# Substitutions in a minibinder directed at CutA

The target was the divalent-cation tolerance protein CutA from unclassified Euryarchaeota.

Target sequence: MARQAHIRDLNHPYGDRLNPRKYTSRIMSVVKVTTTLPISWKEFEVGEWAHTFLTEGVVACVQIDKIRSMYYWESRANSEEEWRISITTDISILTQLIQSIESVHPYDTPQIIWSAVNSNENYSKWVKEAIK

Starting minibinder: MSSPPPRIEARLLLSLETYLEILKNPEARRGLRRARRRAIERARARSGADDGEFDYDATVTWTDDDGNVRERSISFHVRYRAPRR

Backbone model:
Amino acid sequence: MARQAHIRDLNHPYGDRLNPRKYTSRIMSVVKVTTTLPISWKEFEVGEWAHTFLTEGVVACVQIDKIRSMYYWESRANSEEEWRISITTDISILTQLIQSIESVHPYDTPQIIWSAVNSNENYSKWVKEAIK
Amino acid sequence: MSSPPPRIEARLLLSLETYLEILKNPEARRGLRRARRRAIERARARSGADDGEFDYDATVTWTDDDGNVRERSISFHVRYRAPRR
Repeated sequence: MARQAHIRDLNHPYGDRLNPRKYTSRIMSVVKVTTTLPISWKEFEVGEWAHTFLTEGVVACVQIDKIRSMYYWESRANSEEEWRISITTDISILTQLIQSIESVHPYDTPQIIWSAVNSNENYSKWVKEAIK
Repeated sequence: MSSPPPRIEARLLLSLETYLEILKNPEARRGLRRARRRAIERARARSGADDGEFDYDATVTWTDDDGNVRERSISFHVRYRAPRR
């Protein structure tokens, strides 16, 4: 580590070096986006659907797993399997990603949720480089 | 976290090449969204009695960056479920 990075804020307690705000600049550029797909799709179909966003260049990484969703709806307890699609991308392309997902999502009212997240610097650089 | 239970699934059927062409162009994306909405509306109109499925065909038209008019046929495979009794 260069001494300039260490000298950067000499008036702060030692703990401030561990504060993400003190390590500058791009706070929370990485975004996690989650949606679901019908369990009736075969795994390879889910993979092809998700792969299109990789080819489009709007995601760095896609993770796919089978989940059980439990909820009340119309006063009834429901339990069903779904495919969960977990996407890592950069904030700079989030709007395009959300629009792409909405355009091709099979559900009439899909769940598409996201959050900005912290990451180590090398990972956030990789995410930014992975998108077009 | 979980979606509301879906009554309608409208799966887009087109090649990766066509998909990428449409998603690059904002006008084409809007056309795709309109076509999807119409497919869903058709399914809602049918869903009152029983489960069912159908194909919904549409055309997406746009002007590309070079000023050329482009046109692509698209299809949705639509499945719907009747409301629970």

All structures and binding effects described here came from computation, and none was measured.

## The binder's first strand and helices

The first mutant combined R11G, L20Y, R36M and R85E. In the starting design, which served as the reference, binder R11 formed a salt bridge with target E45 and lay against W41. Binder L20 touched target T55 and E56, R36 hydrogen-bonded to the target backbone at H105 and Y107, and R85 grazed target R76. Predicted binding trailed that of the reference. No reliable pose emerged, perhaps because glycine and methionine could not replace the polar bonds of the arginines.

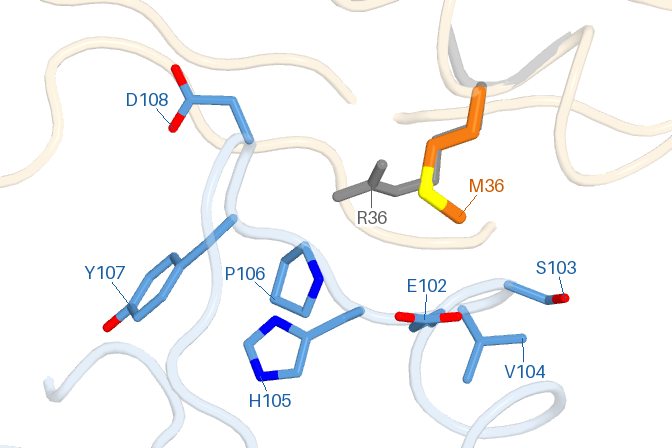
R36M overlaid on the earlier pose near target H105, Y107 and D108, with the old side chain gray, the new one orange and target residues blue. Each close-up shows one of several predicted models, with close polar atoms joined by dashes; some don't hold up in repeat predictions, and the text doesn't count them.

Next came R7L, E9D, L16I and R33Q. Binder E9 rested on target P38 and L16 on target T55, while R7 brushed target W73 and D108, and R33 target S103. This mutant was predicted to bind more weakly than the reference. Its placement was uncertain, but even the conservative substitutions may have mattered: aspartate is shorter than glutamate, and isoleucine branches nearer the backbone than leucine.

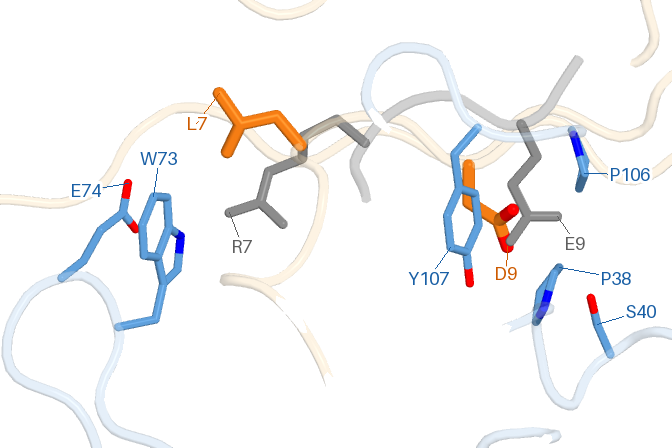
E9D and R7L beside target P38, W73 and E74.

S2Q and R36L altered a tail residue whose backbone bonded to target Q111 and the arginine that bonded to the target's H105–Y107 loop. Together they yielded a looser predicted binder. The complex could not be modelled with confidence. Leucine's side chain donates no hydrogen bonds, which made R36L a plausible cause, although S2Q could have contributed.

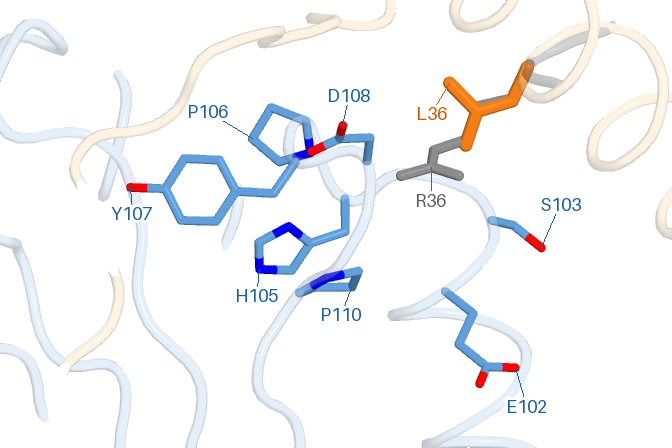
R36L overlaid on the earlier pose near target H105, P106 and Y107.

E9R, L16R, L23A and R36A replaced the binder residues touching, respectively, target P38, T55, E56 with S100, and the H105–Y107 backbone. When they were introduced, predicted binding declined. No dependable pose remained to inspect, but the alanines presumably gave up both packing and hydrogen bonds.

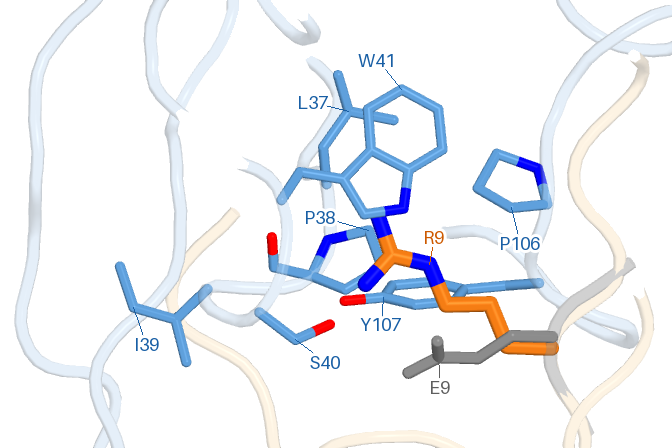
E9R overlaid on the earlier pose near target P38, W41 and Y107.

E9T and R11I both fell on the binder's first strand, where the original residues met target P38, W41 and E45. The expected strength of binding shrank, and the pose became doubtful. Threonine and isoleucine generally suit strands, but they may have lacked the reach needed here, and isoleucine could not pair with the charge of target E45.

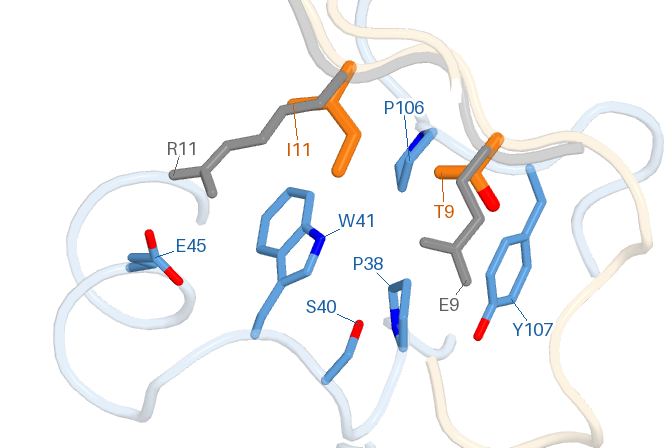
R11I and E9T overlaid on the earlier pose near target P38, W41 and E45.

Another mutant carried P6M, L23Q, L32F and R79T. Binder P6 leaned on target Y107, L23 on target E56 and S100, and L32 on target S103, while R79 had no lasting contact. The predicted consequence for complex formation was a loss. With no trustworthy pose, one could only suspect that polar glutamine or bulky phenylalanine fitted the target's helices less well than leucine.

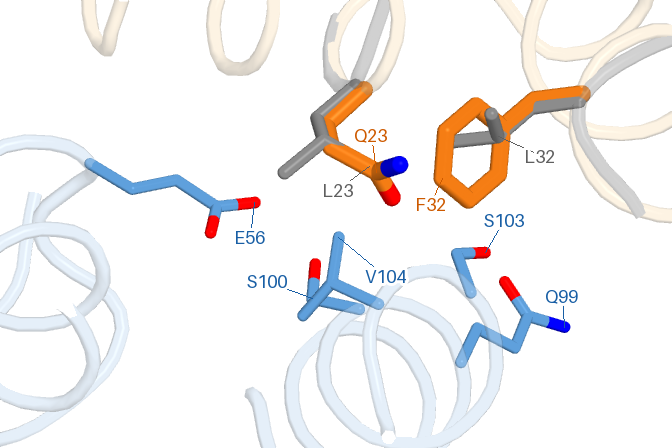
L23Q and L32F overlaid on the earlier pose near target E56, S100 and S103.

## The binder's N-terminal tail and adjoining strand

S2A was paired with I40V. The backbone of binder S2 bonded to target Q111, and I40, in the second helix, sat against target D108. Modelled binding fell below that of the reference, with no convincing pose. Valine may have left a small gap, but the contacts did not clearly explain why such modest trims mattered.

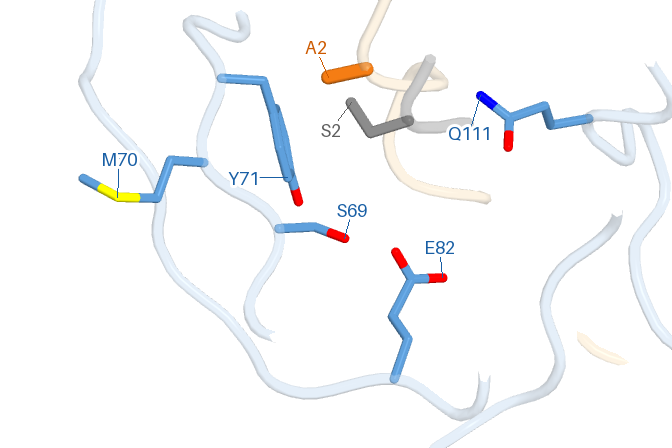
S2A near target Y71, E82 and Q111.

S2N changed the same serine, this time alongside R29Y, at a binder arginine that only skimmed target Q99 and S103. The mutant was expected to bind less strongly than the reference. It had no secure placement, and the old contacts offered little explanation, since asparagine could in principle keep the backbone bond.

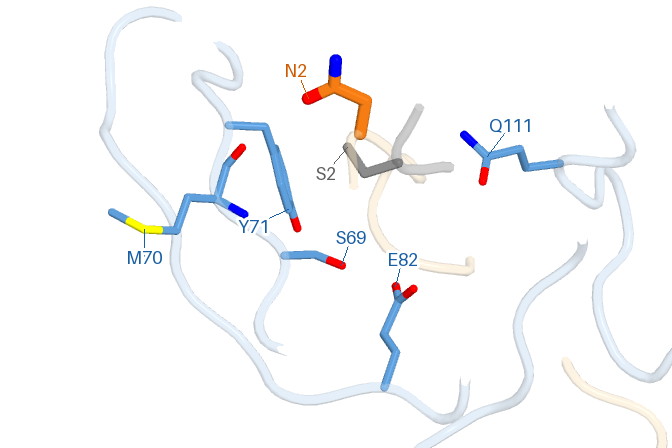
S2N near target Y71, E82 and Q111.

M1E, R7K and R79L followed. Binder M1 made a backbone hydrogen bond to target Q111, R7 lightly touched target W73 and D108, and R79 made no steady contact. The substitutions gave a binder predicted to be about equivalent to the reference and were not kept. None of the new residues held on to the target, while binder E9 gained a hydrogen bond to target W41. The M1 bond was probably dispensable, or its loss was offset.

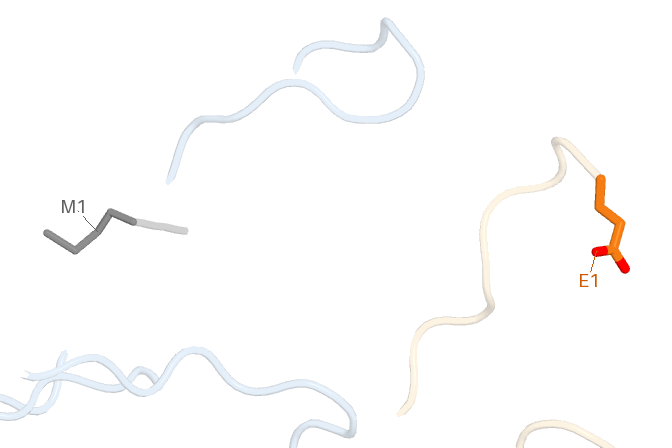
M1E, with the old binder overlaid on the new pose and no target residue near enough to draw.

S3L, R7F, E9Q and A10G were tried together. Binder S3 hydrogen-bonded to target T36 and Q111, R7 grazed target W73 and D108, E9 touched target P38, and the A10 backbone bonded to that of target P106. With these changes, computed binding weakened and the pose was unresolved. Leucine lacked the serine hydroxyl, and flexible glycine may have loosened the strand.

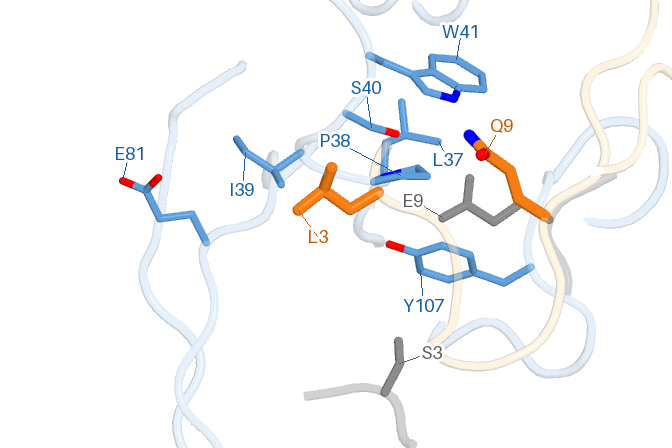
S3L and E9Q overlaid on the earlier pose near target P38, W41 and E81.

S3N, P6V and R7N affected the same serine, the proline resting on target Y107, and the arginine near target W73. Predicted binding strength dropped, again without a credible pose. Removing the proline may have made the tail harder to hold in place, though no mutant tested that alone.

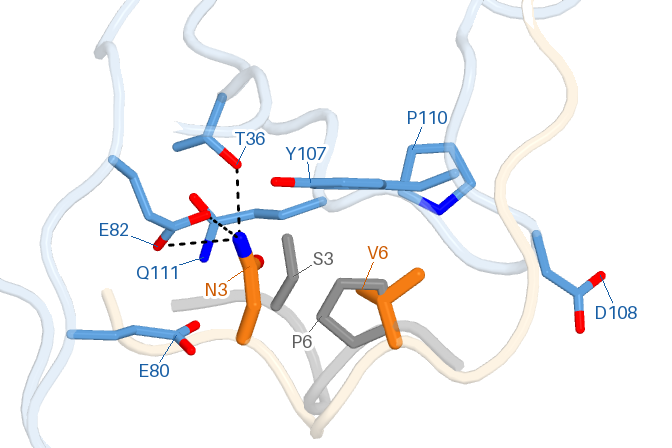
S3N and P6V near target T36, Y107 and Q111.

P4L, A10D and R36M replaced a binder proline lying on target W73 and two residues that bonded to the target's H105–Y107 backbone. The computed effect on complex formation was unfavorable, and the binder could not be placed reliably. Aspartate may have put a charge in a tight space. Every mutant lacking R36 had now fared worse, suggesting that its hydrogen bonds mattered, although it was never changed alone.

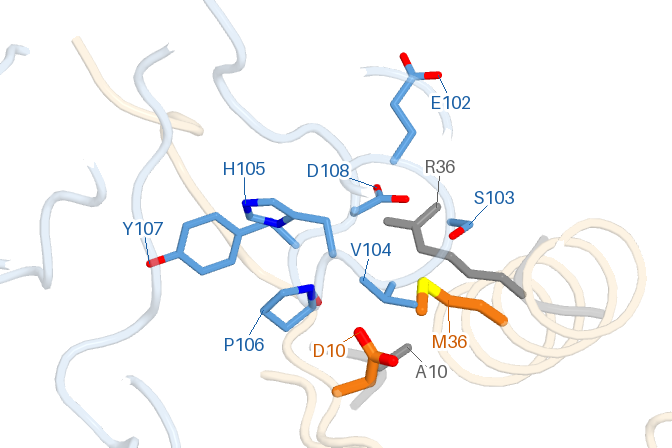
R36M and A10D near target H105, P106 and Y107.

## Contacts with the target's helices and the loop around D108

L16H and R29A changed one residue in each binder helix. L16 had packed against target T55, and R29 had skimmed target Q99 and S103. Predicted binding surpassed that of the reference, and this mutant became the new reference.

Binder H16 now lay against target T52, while A29 only brushed target S103. Binder E9 gained a hydrogen bond to target W41, and L23 lost contact with target S100. Histidine's compact, polar ring may have suited the threonine patch better than leucine, or than the isoleucine and arginine in earlier mutants, but its effect could not be separated from that of R29A.

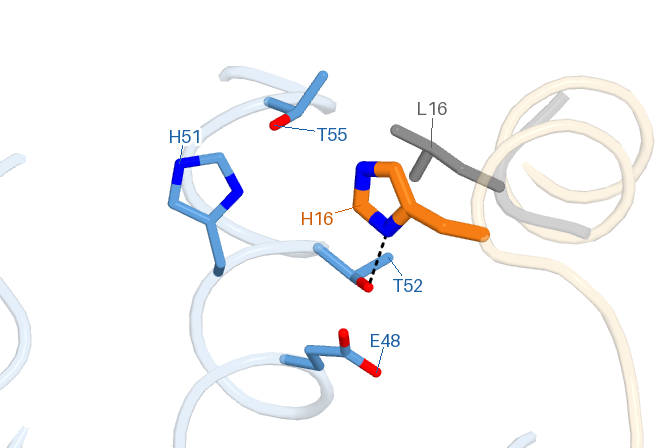
L16H beside target E48, H51, T52 and T55.

R7Q, I40R and R84N were made on this background, where binder R7 formed a salt bridge with target E74. Binder I40 packed against target D108, and R84 sat near the like charge of target R76. The mutant was predicted to bind far more weakly than the reference, and it had no reliable pose. Glutamine could not keep the salt bridge, and arginine at position 40 may have crowded a site already served by binder R36 and R44. Any relief of repulsion by R84N was apparently insufficient.

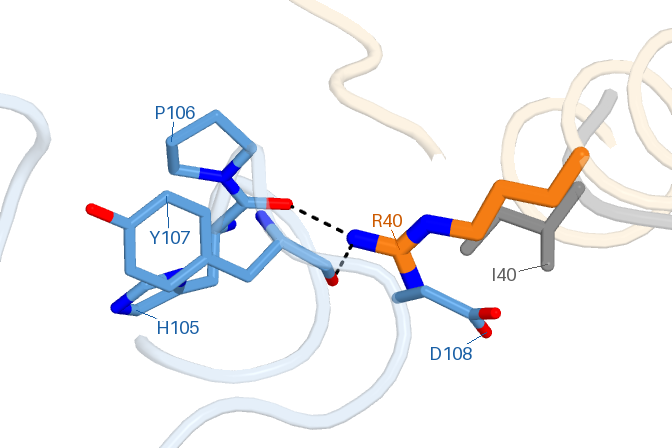
I40R beside target H105, P106, Y107 and D108.

The next mutant combined P6R, E9Q, L20V and A29R, which restored the original arginine. In the reference, binder P6 touched target Y107, and E9 touched target P38 and P106 while bonding to W41. Binder L20 lay on target T52 and T55, and A29 grazed target S103. The combination yielded a tighter predicted binder and was carried forward.

Binder R29 now formed a salt bridge with target E56, lay along Q96, Q99 and S100, and made a backbone hydrogen bond to S103. Binder Q9 rested on target P38 and Y107, V20 kept both threonine contacts, and R6 had no steady partner. Elsewhere, binder H16 bonded to target T55, S3 bonded to the backbone of target T109, and L23 regained target S100, while R7 lost its salt bridge.

R29 was a plausible contributor, but it had hardly touched the target in the starting design, so its value probably depended on the surrounding changes. E9Q had also appeared in a weaker-ranked mutant, a reminder that a group's outcome does not judge each member.

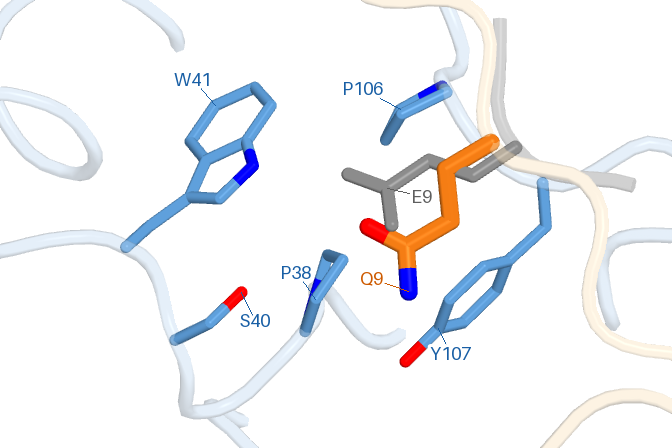
E9Q beside target P38, W41, P106 and Y107.

Y19V, K24R and F76W were then introduced. Binder Y19 had touched target T52 and V104, K24 had lain against target E56, and F76, on the third strand, had no stable contact. Predicted binding improved greatly, and all three were kept.

Binder V19 retained target T52, while W76 took over the contact with target V104. Binder R24 stayed against target E56 and added a hydrogen bond to the T55 backbone. The tail lost the bond from S3 to target T109 and the packing of P4 on target W73. The smaller valine may have made room for tryptophan to reach a hydrophobic spot, though no substitution was tested separately.

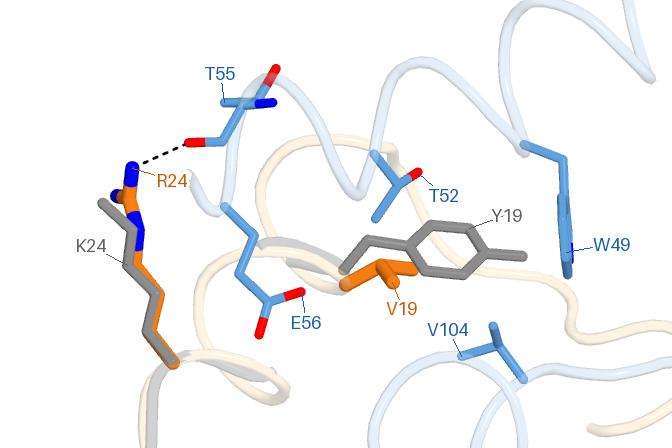
Y19V and K24R beside target T52, T55, E56 and V104.

## The interface as a whole

This mutant was the best overall, with a confidently modelled interface and much stronger predicted binding than the start. It carried P6R, E9Q, L16H, Y19V, L20V, K24R and F76W. In its model, binder R6 formed salt bridges with target E80 and E82 and a hydrogen bond to Y71, and R33 paired with target E102.

Final sequence: MSSPPRRIQARLLLSHETVVEILRNPEARRGLRRARRRAIERARARSGADDGEFDYDATVTWTDDDGNVRERSISWHVRYRAPRR

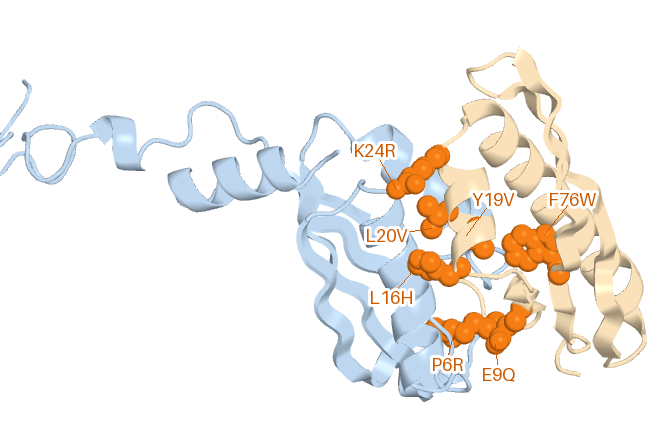
The whole final complex, with the target pale blue, the binder pale orange and side chains that differ from the start as orange spheres.

The predictions favored a binder that met this target's acidic residues with arginines: binder R11 at target E45, R29 at E56, R33 at E102, R44 at D108 and R6 at E80 and E82. They also favored hydrogen bonds to the target backbone, from binder A10 to P106, R36 to H105 and Y107, and R24 to T55.

Between these polar anchors, the preferred design placed histidine at binder position 16 and small valines at 19 and 20 against the target's T52–T55 patch. Hydrophobic binder L12, L23 and W76 covered target V104, with L32 on target S103 and I40 on target D108. The first three binder residues made no steady contact in the final model.

The predictions argued against removing binder R11 or R36, making L23 small or polar, putting glycine or aspartate at A10, and shrinking or charging I40. Because every mutant carried several substitutions, these preferences remained inferences from combinations.